# Side-chain replacements in a nanobody against a dinitrogenase iron-molybdenum cofactor biosynthesis protein

The target, a dinitrogenase iron-molybdenum cofactor biosynthesis protein from Desulfovibrionaceae: MQQRILIPILDNEIAPRFDLATDVLIISLVWVDGKIVDREDKVVVLDHPSPEAVCRLVIVHTVNTVICGGIEGEYYDFLVWKGAEVIDDVVGSTADAMSVLLAGELESGMILQRGDSW

The starting nanobody, numbered sequentially like the target: QVQLQESGGGSVQPGGSLTLSCAASGYTSSLWLMGWFRQAPGKENEGVAAITLSNGRITYADSVKGRFTISRDNAKDTVYLRMNSLKPEDTAIYYCASRGSFRAYFPGGWYWGQGTQVTVSS

The predicted pose of the binder on its target:
Amino acid sequence: MQQRILIPILDNEIAPRFDLATDVLIISLVWVDGKIVDREDKVVVLDHPSPEAVCRLVIVHTVNTVICGGIEGEYYDFLVWKGAEVIDDVVGSTADAMSVLLAGELESGMILQRGDSW
Amino acid sequence: QVQLQESGGGSVQPGGSLTLSCAASGYTSSLWLMGWFRQAPGKENEGVAAITLSNGRITYADSVKGRFTISRDNAKDTVYLRMNSLKPEDTAIYYCASRGSFRAYFPGGWYWGQGTQVTVSS
């Protein structure tokens, strides 16, 4: 069973703005018997910021979940109509976001700090 | 599994009103979306109205804004679609739809009701 997560990024962080990102991380997970048995990360680089292109990637890759920062309502609604769950207004690294997501705890509006903490 | 049970369809004259309801049962704790889609003869299935269950955000198709209102009874896992000022082009089979979150190890996918006919006679 495959799960796909899309995250617009800036370096290793969730991009603050969905509409200004040019790098898009797509994480593909393979589940067997409730356990992750494989993971593939791919970064798609856009020539320029294009929220329309990011939305197309969600469709083409059959993305289940979008993790992003600020997103304009028209793109949010489009993704919802296509059946992608949008977890927006998240601040932090992509690694922290994935850890919290897979624990079932990621919610819109979270500030993910000190995932490397003490 | 999740089951969706619709009610409230029927025939009305242009300008009339109908209210549809949809009750979800089964493993409903994993649902993040409930809403309504419709399919008119010879047309593709289109979204009508939806509510995101975690935050209550509501989305409408442009063609129904100002005329249709979606609402939710949180205590009963039930959503309603109040359709006012109905037009002949609103004639379609209306489907309740819901979507589960993959984060709960629940297979992602659409859950559909059987559909209820809404007919607006010209």

All structures and binding effects described here come from computation, not measurement.

## L33G, R99Q and F102L

Predicted binding after these replacements is greatly reduced. In the starting nanobody, L33 of CDR1 rests on target V80, while in CDR3 R99 hydrogen-bonds to the backbone of target G83 and F102 lies against target M1 and Q3. All three side chains shrink, plausibly removing support at several points, and the mutant has no reliable docked position.

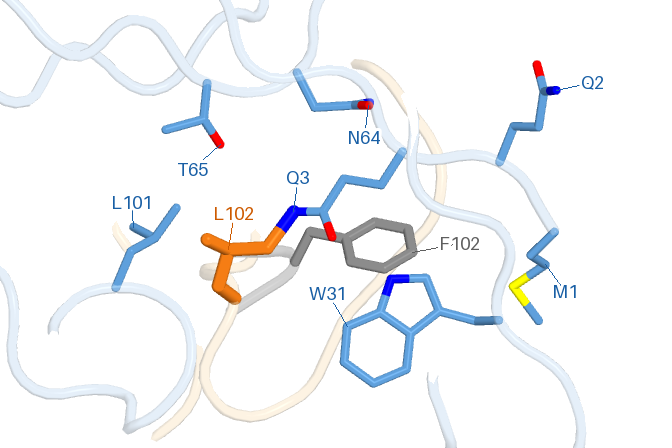
F102L near target M1, Q3 and W31, with the old side chain gray, the new one orange and target residues blue. Here and below, any dashes link polar atoms that lie close in one sampled model; the description keeps to bonds found in a majority of the models.

## W32Y, Y105P, F106L and P107D

This mutant is predicted to bind the target worse. In the parent sequence, W32 of CDR1 covers target V80, G83, A84 and E85. In CDR3, Y105 touches target W31 and hydrogen-bonds to the target L102 backbone, P107 meets target M1, and F106 has no steady partner. Moving a proline may reshape the loop, but the mutant's placement is too uncertain to tell.

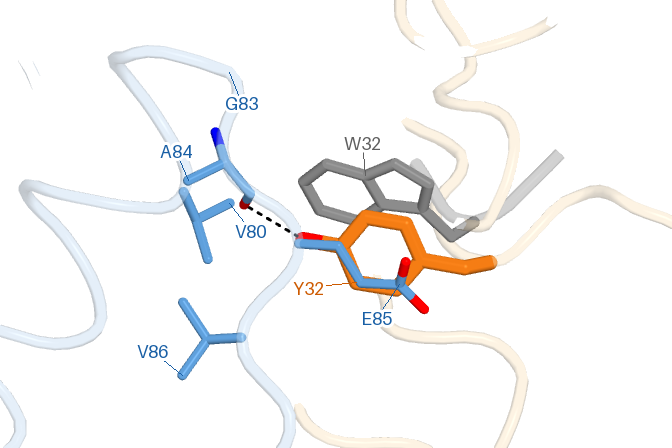
W32Y beside target V80, G83, A84 and E85.

## W32F, S101P and R103S

The net prediction is poorer binding. The parent sequence holds target E85 through a hydrogen bond from S101 and a salt bridge from R103, both in CDR3. Proline has no donor, serine has no charge, and phenylalanine offers a smaller ring than W32. Any of these could contribute, and no dependable complex emerges.

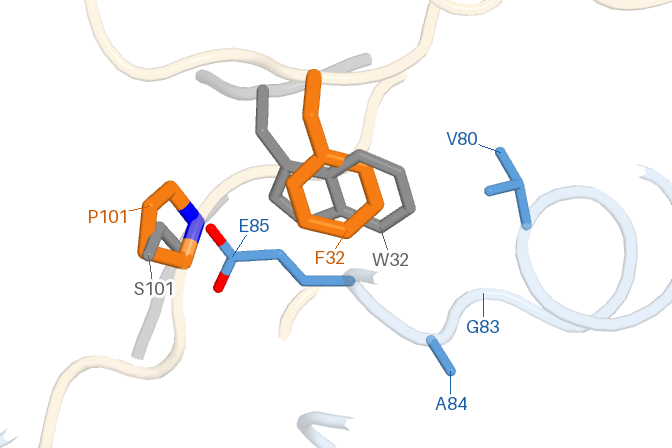
W32F and S101P near target V80, A84 and E85.

## S101Q, Y105T and W110F

Modelled binding falls sharply after these CDR3 replacements. Glutamine lengthens the side chain that bonds to target E85, threonine removes the ring lying on target W31, and phenylalanine trims the one covering target G83. A glycine leaves the backbone exposed, which may suit the broad face of tryptophan. The mutant cannot be placed with confidence.

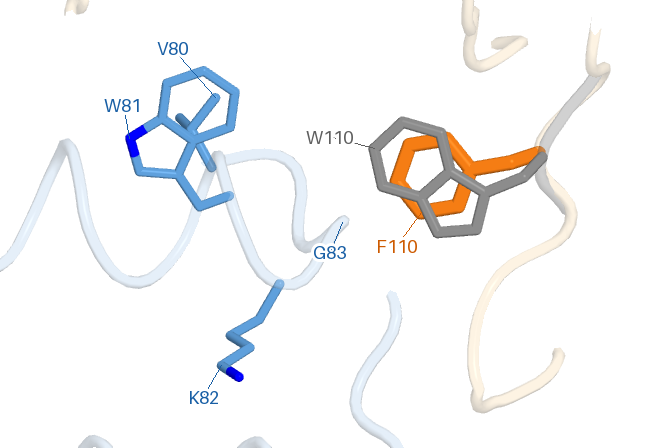
W110F near target W81, K82 and G83, with the mutant laid onto the parent's pose.

## W32I, R57I and F102H

This mutant is expected to bind the target far worse. R57 of CDR2 lies along target Y76 and forms a salt bridge with target D77, which isoleucine cannot do. The binder also loses its aromatic ring at 32 and takes a more polar one at 102. Docking is unresolved, so the costs cannot be separated.

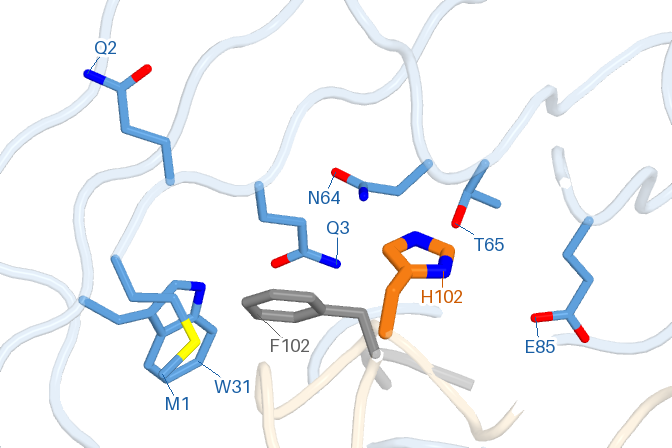
F102H near target M1, Q3 and W31, with the mutant laid onto the parent's pose.

## F106L and G108N

On balance, predicted binding improves. Neither CDR3 position had a steady contact before. The binder's new L106 only grazes target M1, but N108 hydrogen-bonds to the target Q2 backbone and to target N64, polar partners well suited to an amide.

These bonds may outweigh the losses, as R103 leaves target E85 and I87, and P107 leaves target M1. Both replacements enter the parent sequence.

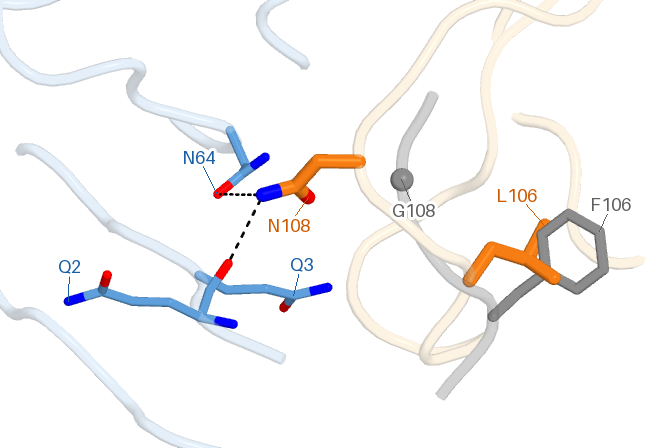
G108N and F106L near target Q2, Q3 and N64.

## T52Y, N55D, R99S and F102N

Predicted binding drops steeply. In the updated parent sequence, F102 nestles among target Q3, I5, L29, W31, L101 and L102, a largely hydrophobic pocket ill suited to asparagine. Serine probably cannot reach the target G83 backbone as R99 does. In CDR2, T52 and N55 merely brush target Y76, and the mutant yields no trustworthy pose in which to judge their replacements.

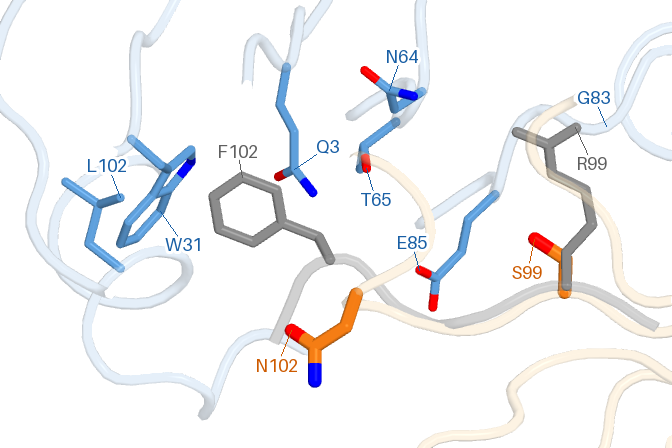
F102N and R99S near target Q3, W31 and G83, with the mutant laid onto the parent's pose.

## N55H, R99K, R103K and N108G

This mutant is predicted to bind much worse. Glycine at 108 removes the amide that bonds to target Q2 and N64. Lysine keeps the charge at 99 and 103 but lacks arginine's flat, multi-donor tip, which may matter against target G83. N55 had only glancing contacts, and the new arrangement is uncertain.

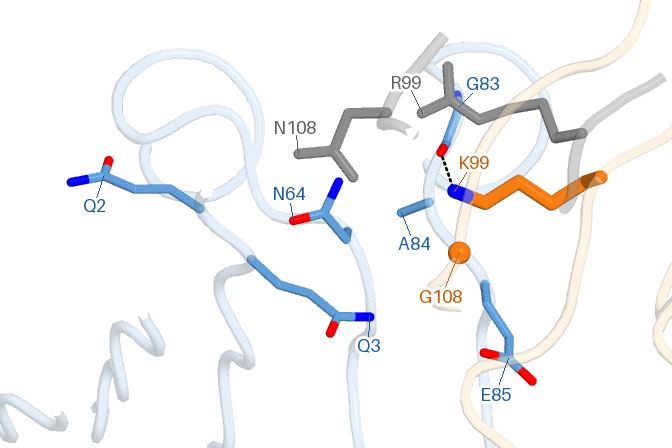
R99K and N108G near target Q2, N64 and G83.

## S54R

In sum, predicted binding is about the same. S54 of CDR2 has no steady partner, whereas arginine reaches a salt bridge with target E85 and a hydrogen bond to the target L106 backbone. The cost of desolvating and ordering a long, charged side chain may cancel the gain. The parent sequence keeps serine.

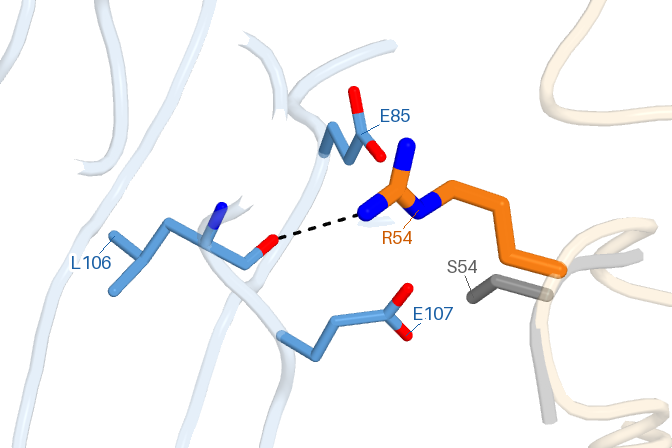
S54R beside target E85, L106 and E107.

## N55R, T59W, F102I and P107V

Computed binding after these replacements is much reduced. T59 of CDR2 hydrogen-bonds to target D77 and sits against target W81, a spot that tryptophan could crowd. Isoleucine at 102 remains hydrophobic but may fill the pocket less well than a flat ring. N55 and P107 had little or no contact to lose, and the mutant settles into no clear pose.

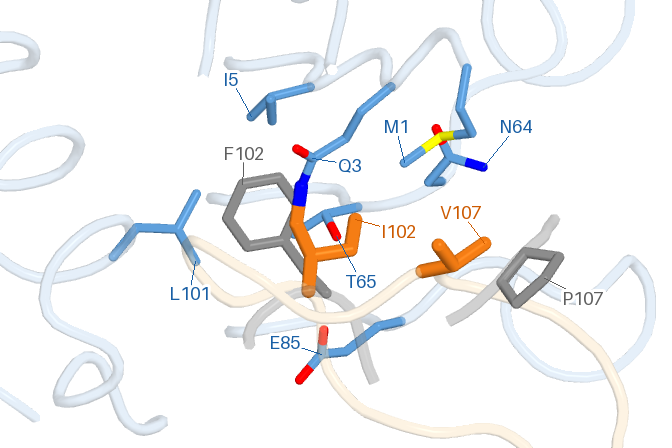
F102I and P107V near target M1, Q3, I5 and L101.

## S101G, F102P and Y105F

This mutant is expected to bind worse. Proline at 102 gives up the pocket and only skims target M1, G101 loses serine's light contact with target E85, and the ring at 105 moves from target W31 to M1 and Q3.

The whole binder shifts. Its A104 backbone bonds to target N64 and P107 meets target T62, while W32 leaves target V80 and N108 loses its bond to target Q2. The new contacts apparently do not make up for the vacated pocket and other losses.

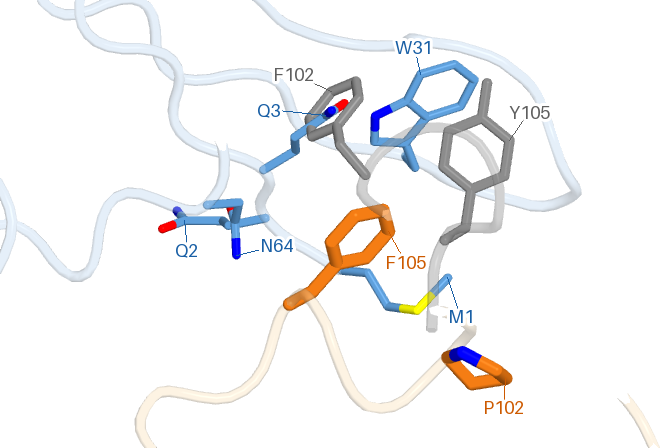
F102P and Y105F near target M1, Q3 and W31, with the parent laid onto the mutant's pose.

## W32F and S54R

The overall prediction is weaker binding. F32 keeps target A84 and E85 but no longer covers V80 and G83. R54 forms salt bridges with target E85 and E107 and bonds to the target L106 backbone. Because S54R alone was neutral, the smaller ring is the likely cost in this setting.

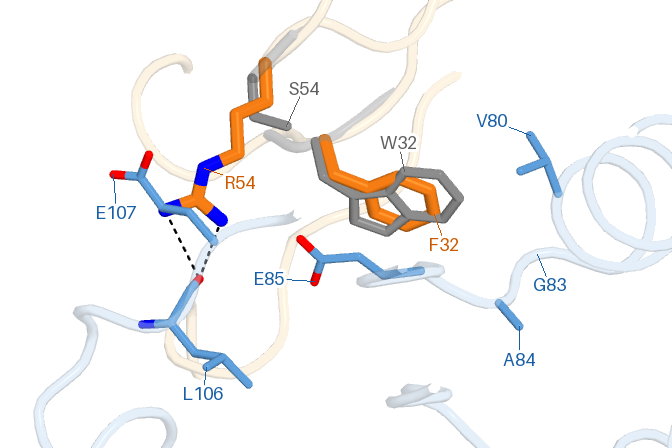
W32F and S54R near target V80, G83, E85 and E107.

## A50D, T52E and R99N

Predicted binding is severely reduced. A50 of CDR2 sits against target W81, where a carboxylate would be costly to bury. Glutamate at 52 adds another negative charge by the helix bearing target D77, and asparagine shortens the side chain that reaches target G83. These explanations remain inferences, as the mutant finds no reliable position.

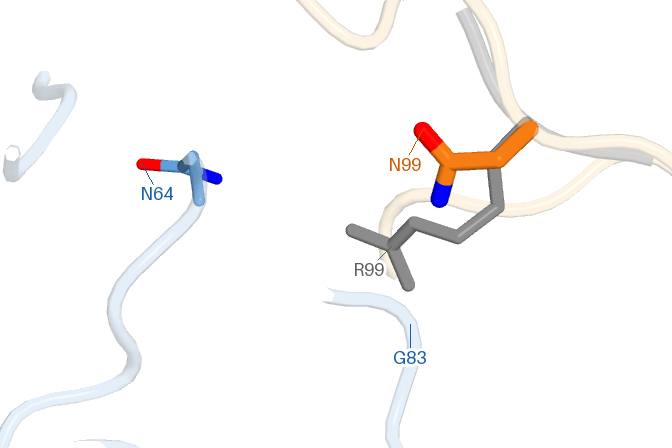
R99N near target N64 and G83, with the mutant laid onto the parent's pose.

## W32F, S54R and R103G

This mutant is predicted to bind the target better. F32 again touches only target A84 and E85, and here R54 has no steady partner. R103 had rested on target G104, whereas glycine makes a backbone hydrogen bond to target Q3. The binder's A104 gains target W31 and G34, and N108 gains target M1.

The same mutant without R103G fared worse, so glycine makes the difference in this background, perhaps by letting CDR3 adopt a closer-fitting shape. All three replacements join the parent sequence.

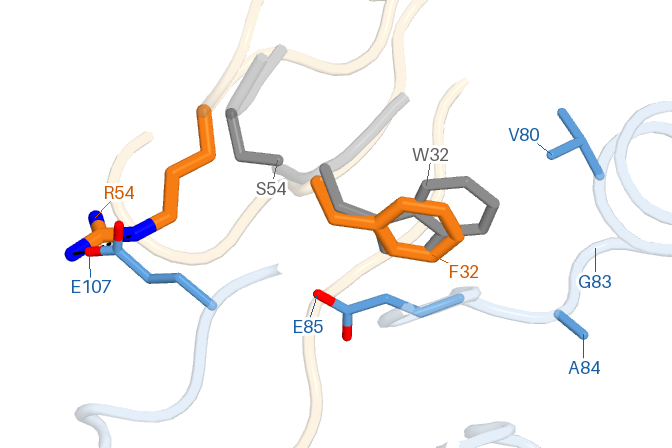
W32F and S54R near target A84, E85 and E107.

## A50W and G103S

The computed result is far poorer binding. Tryptophan puts a large ring where a methyl group met target W81, and probably crowds it. Serine restricts the backbone at 103, which may disturb the bond to target Q3. With no credible pose for the mutant, either could be responsible.

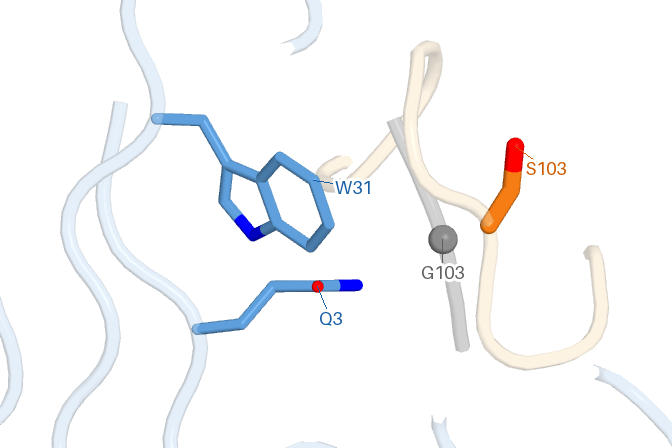
G103S beside target Q3 and W31.

## R99L, S101R and F102I

Modelled binding after these replacements is far weaker. Leucine cannot supply the side-chain bond from R99 to target G83, and arginine adds bulk where S101 lightly touches target Q3 and E85. Isoleucine removes the ring of F102, which now both fills the pocket and bonds through its backbone to target E85. The mutant's docking is undetermined.

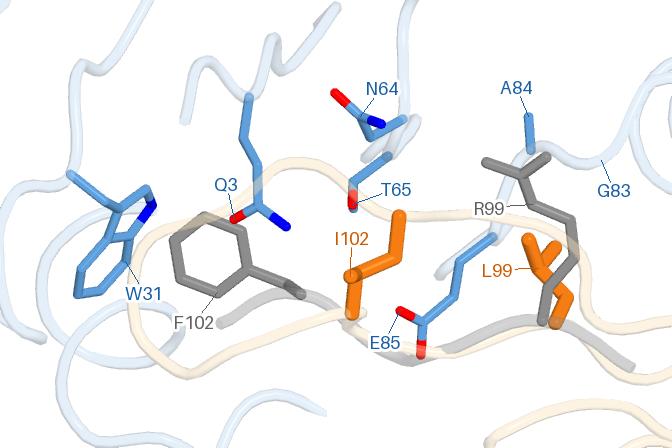
F102I and R99L near target Q3, W31, G83 and E85, with the mutant laid onto the parent's pose.

## T52I

This mutant is predicted to bind better. Threonine only brushes target Y76, whereas isoleucine lies against target V80, taking over that contact from the binder's L33. Exchanging a hydroxyl for hydrocarbon keeps the branched shape and probably suits this nonpolar face of the helix. The single replacement accounts for the gain and is carried into the parent sequence.

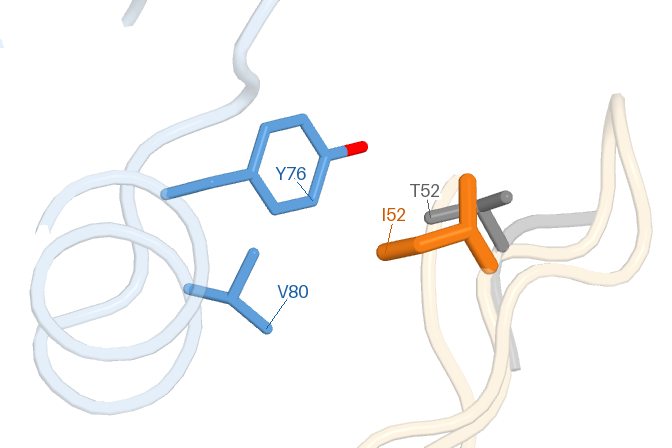
T52I beside target Y76 and V80.

## F32L, L33V, R57K and F102S

The net prediction is much poorer binding. Serine would leave the hydrophobic pocket around F102 largely empty. The other replacements are milder, removing the ring on target A84 and E85, shortening a side chain that skims target V80, and altering the one along target Y76. The mutant has no well-defined pose.

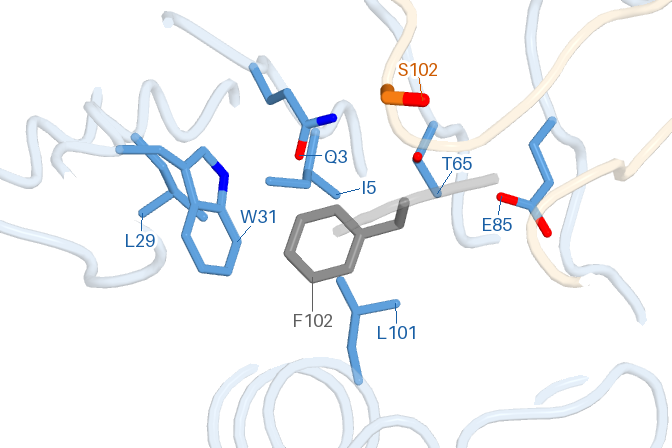
F102S near target I5, L29, W31 and L101, with the mutant laid onto the parent's pose.

## S30G, I58L, A104S and Y105G

Predicted binding after these replacements is improved. Positions 30 in CDR1, 58 in CDR2 and 105 in CDR3 have no steady target contact before or after, and serine at 104 gives up alanine's contacts with target W31 and G34. F102 gains contact with target Q3, while G103 and N108 lose their hydrogen bonds to it. The contacts do not explain the improvement. All four replacements are retained.

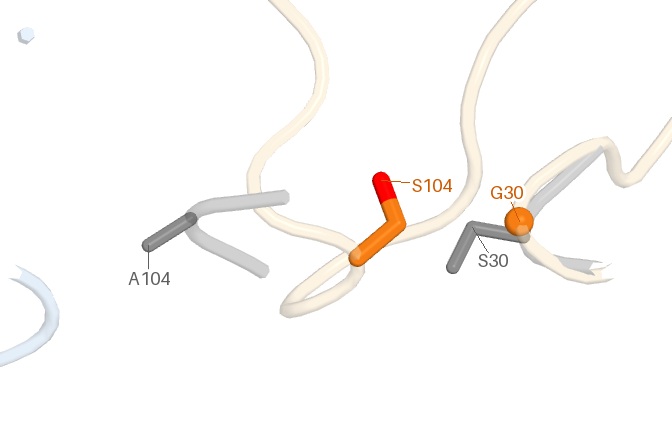
A104S and S30G, with the parent laid onto the mutant's pose and no target residue close enough to draw.

## The resulting nanobody

The best design overall is this last mutant: QVQLQESGGGSVQPGGSLTLSCAASGYTSGLFLMGWFRQAPGKENEGVAAIILRNGRLTYADSVKGRFTISRDNAKDTVYLRMNSLKPEDTAIYYCASRGSFGSGLPNGWYWGQGTQVTVSS

It carries S30G, W32F, T52I, S54R, I58L, R103G, A104S, Y105G, F106L and G108N. Its interface is modelled with confidence, and it is predicted to bind far better than the starting nanobody.

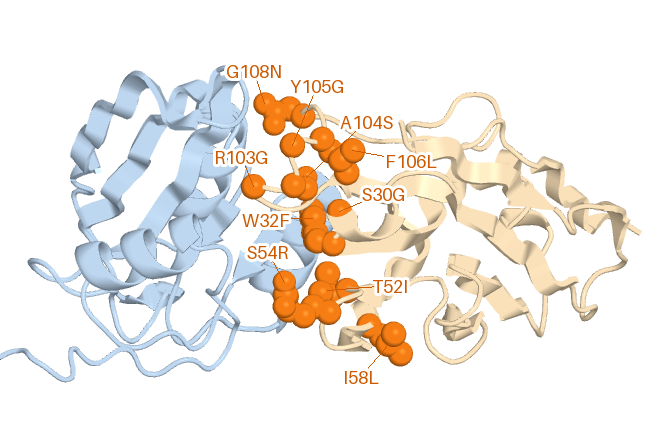
The final complex, with the target pale blue, the binder pale orange and side chains that differ from the start as orange spheres.

## What the target asks of a binder

The predictions favor phenylalanine at binder position 102, seated among target I5, L29, W31, L101 and L102, and arginine at 99, bonded to the target G83 backbone. Every mutant that replaces either fares worse, although each also carries other replacements. Near them, W110 covers target G83, F32 rests on target A84 and E85, and the amide of N108 meets target M1 and the Q2 backbone.

Along the target helix, the models favor a small A50 that joins framework F37 against target W81, a hydroxyl at 59 for target D77, and arginine at 57 along target Y76. Isoleucine is preferred to threonine at 52, though its contact with target V80 is not a steady feature of the final model. Glycine at 103 helps in the background tested. R54 ends up paired with target E107, but that replacement alone brings no predicted gain.

The predictions argue against shrinking the ring at 102 or making it polar, replacing R99 even with lysine, and putting bulk or charge against target W81.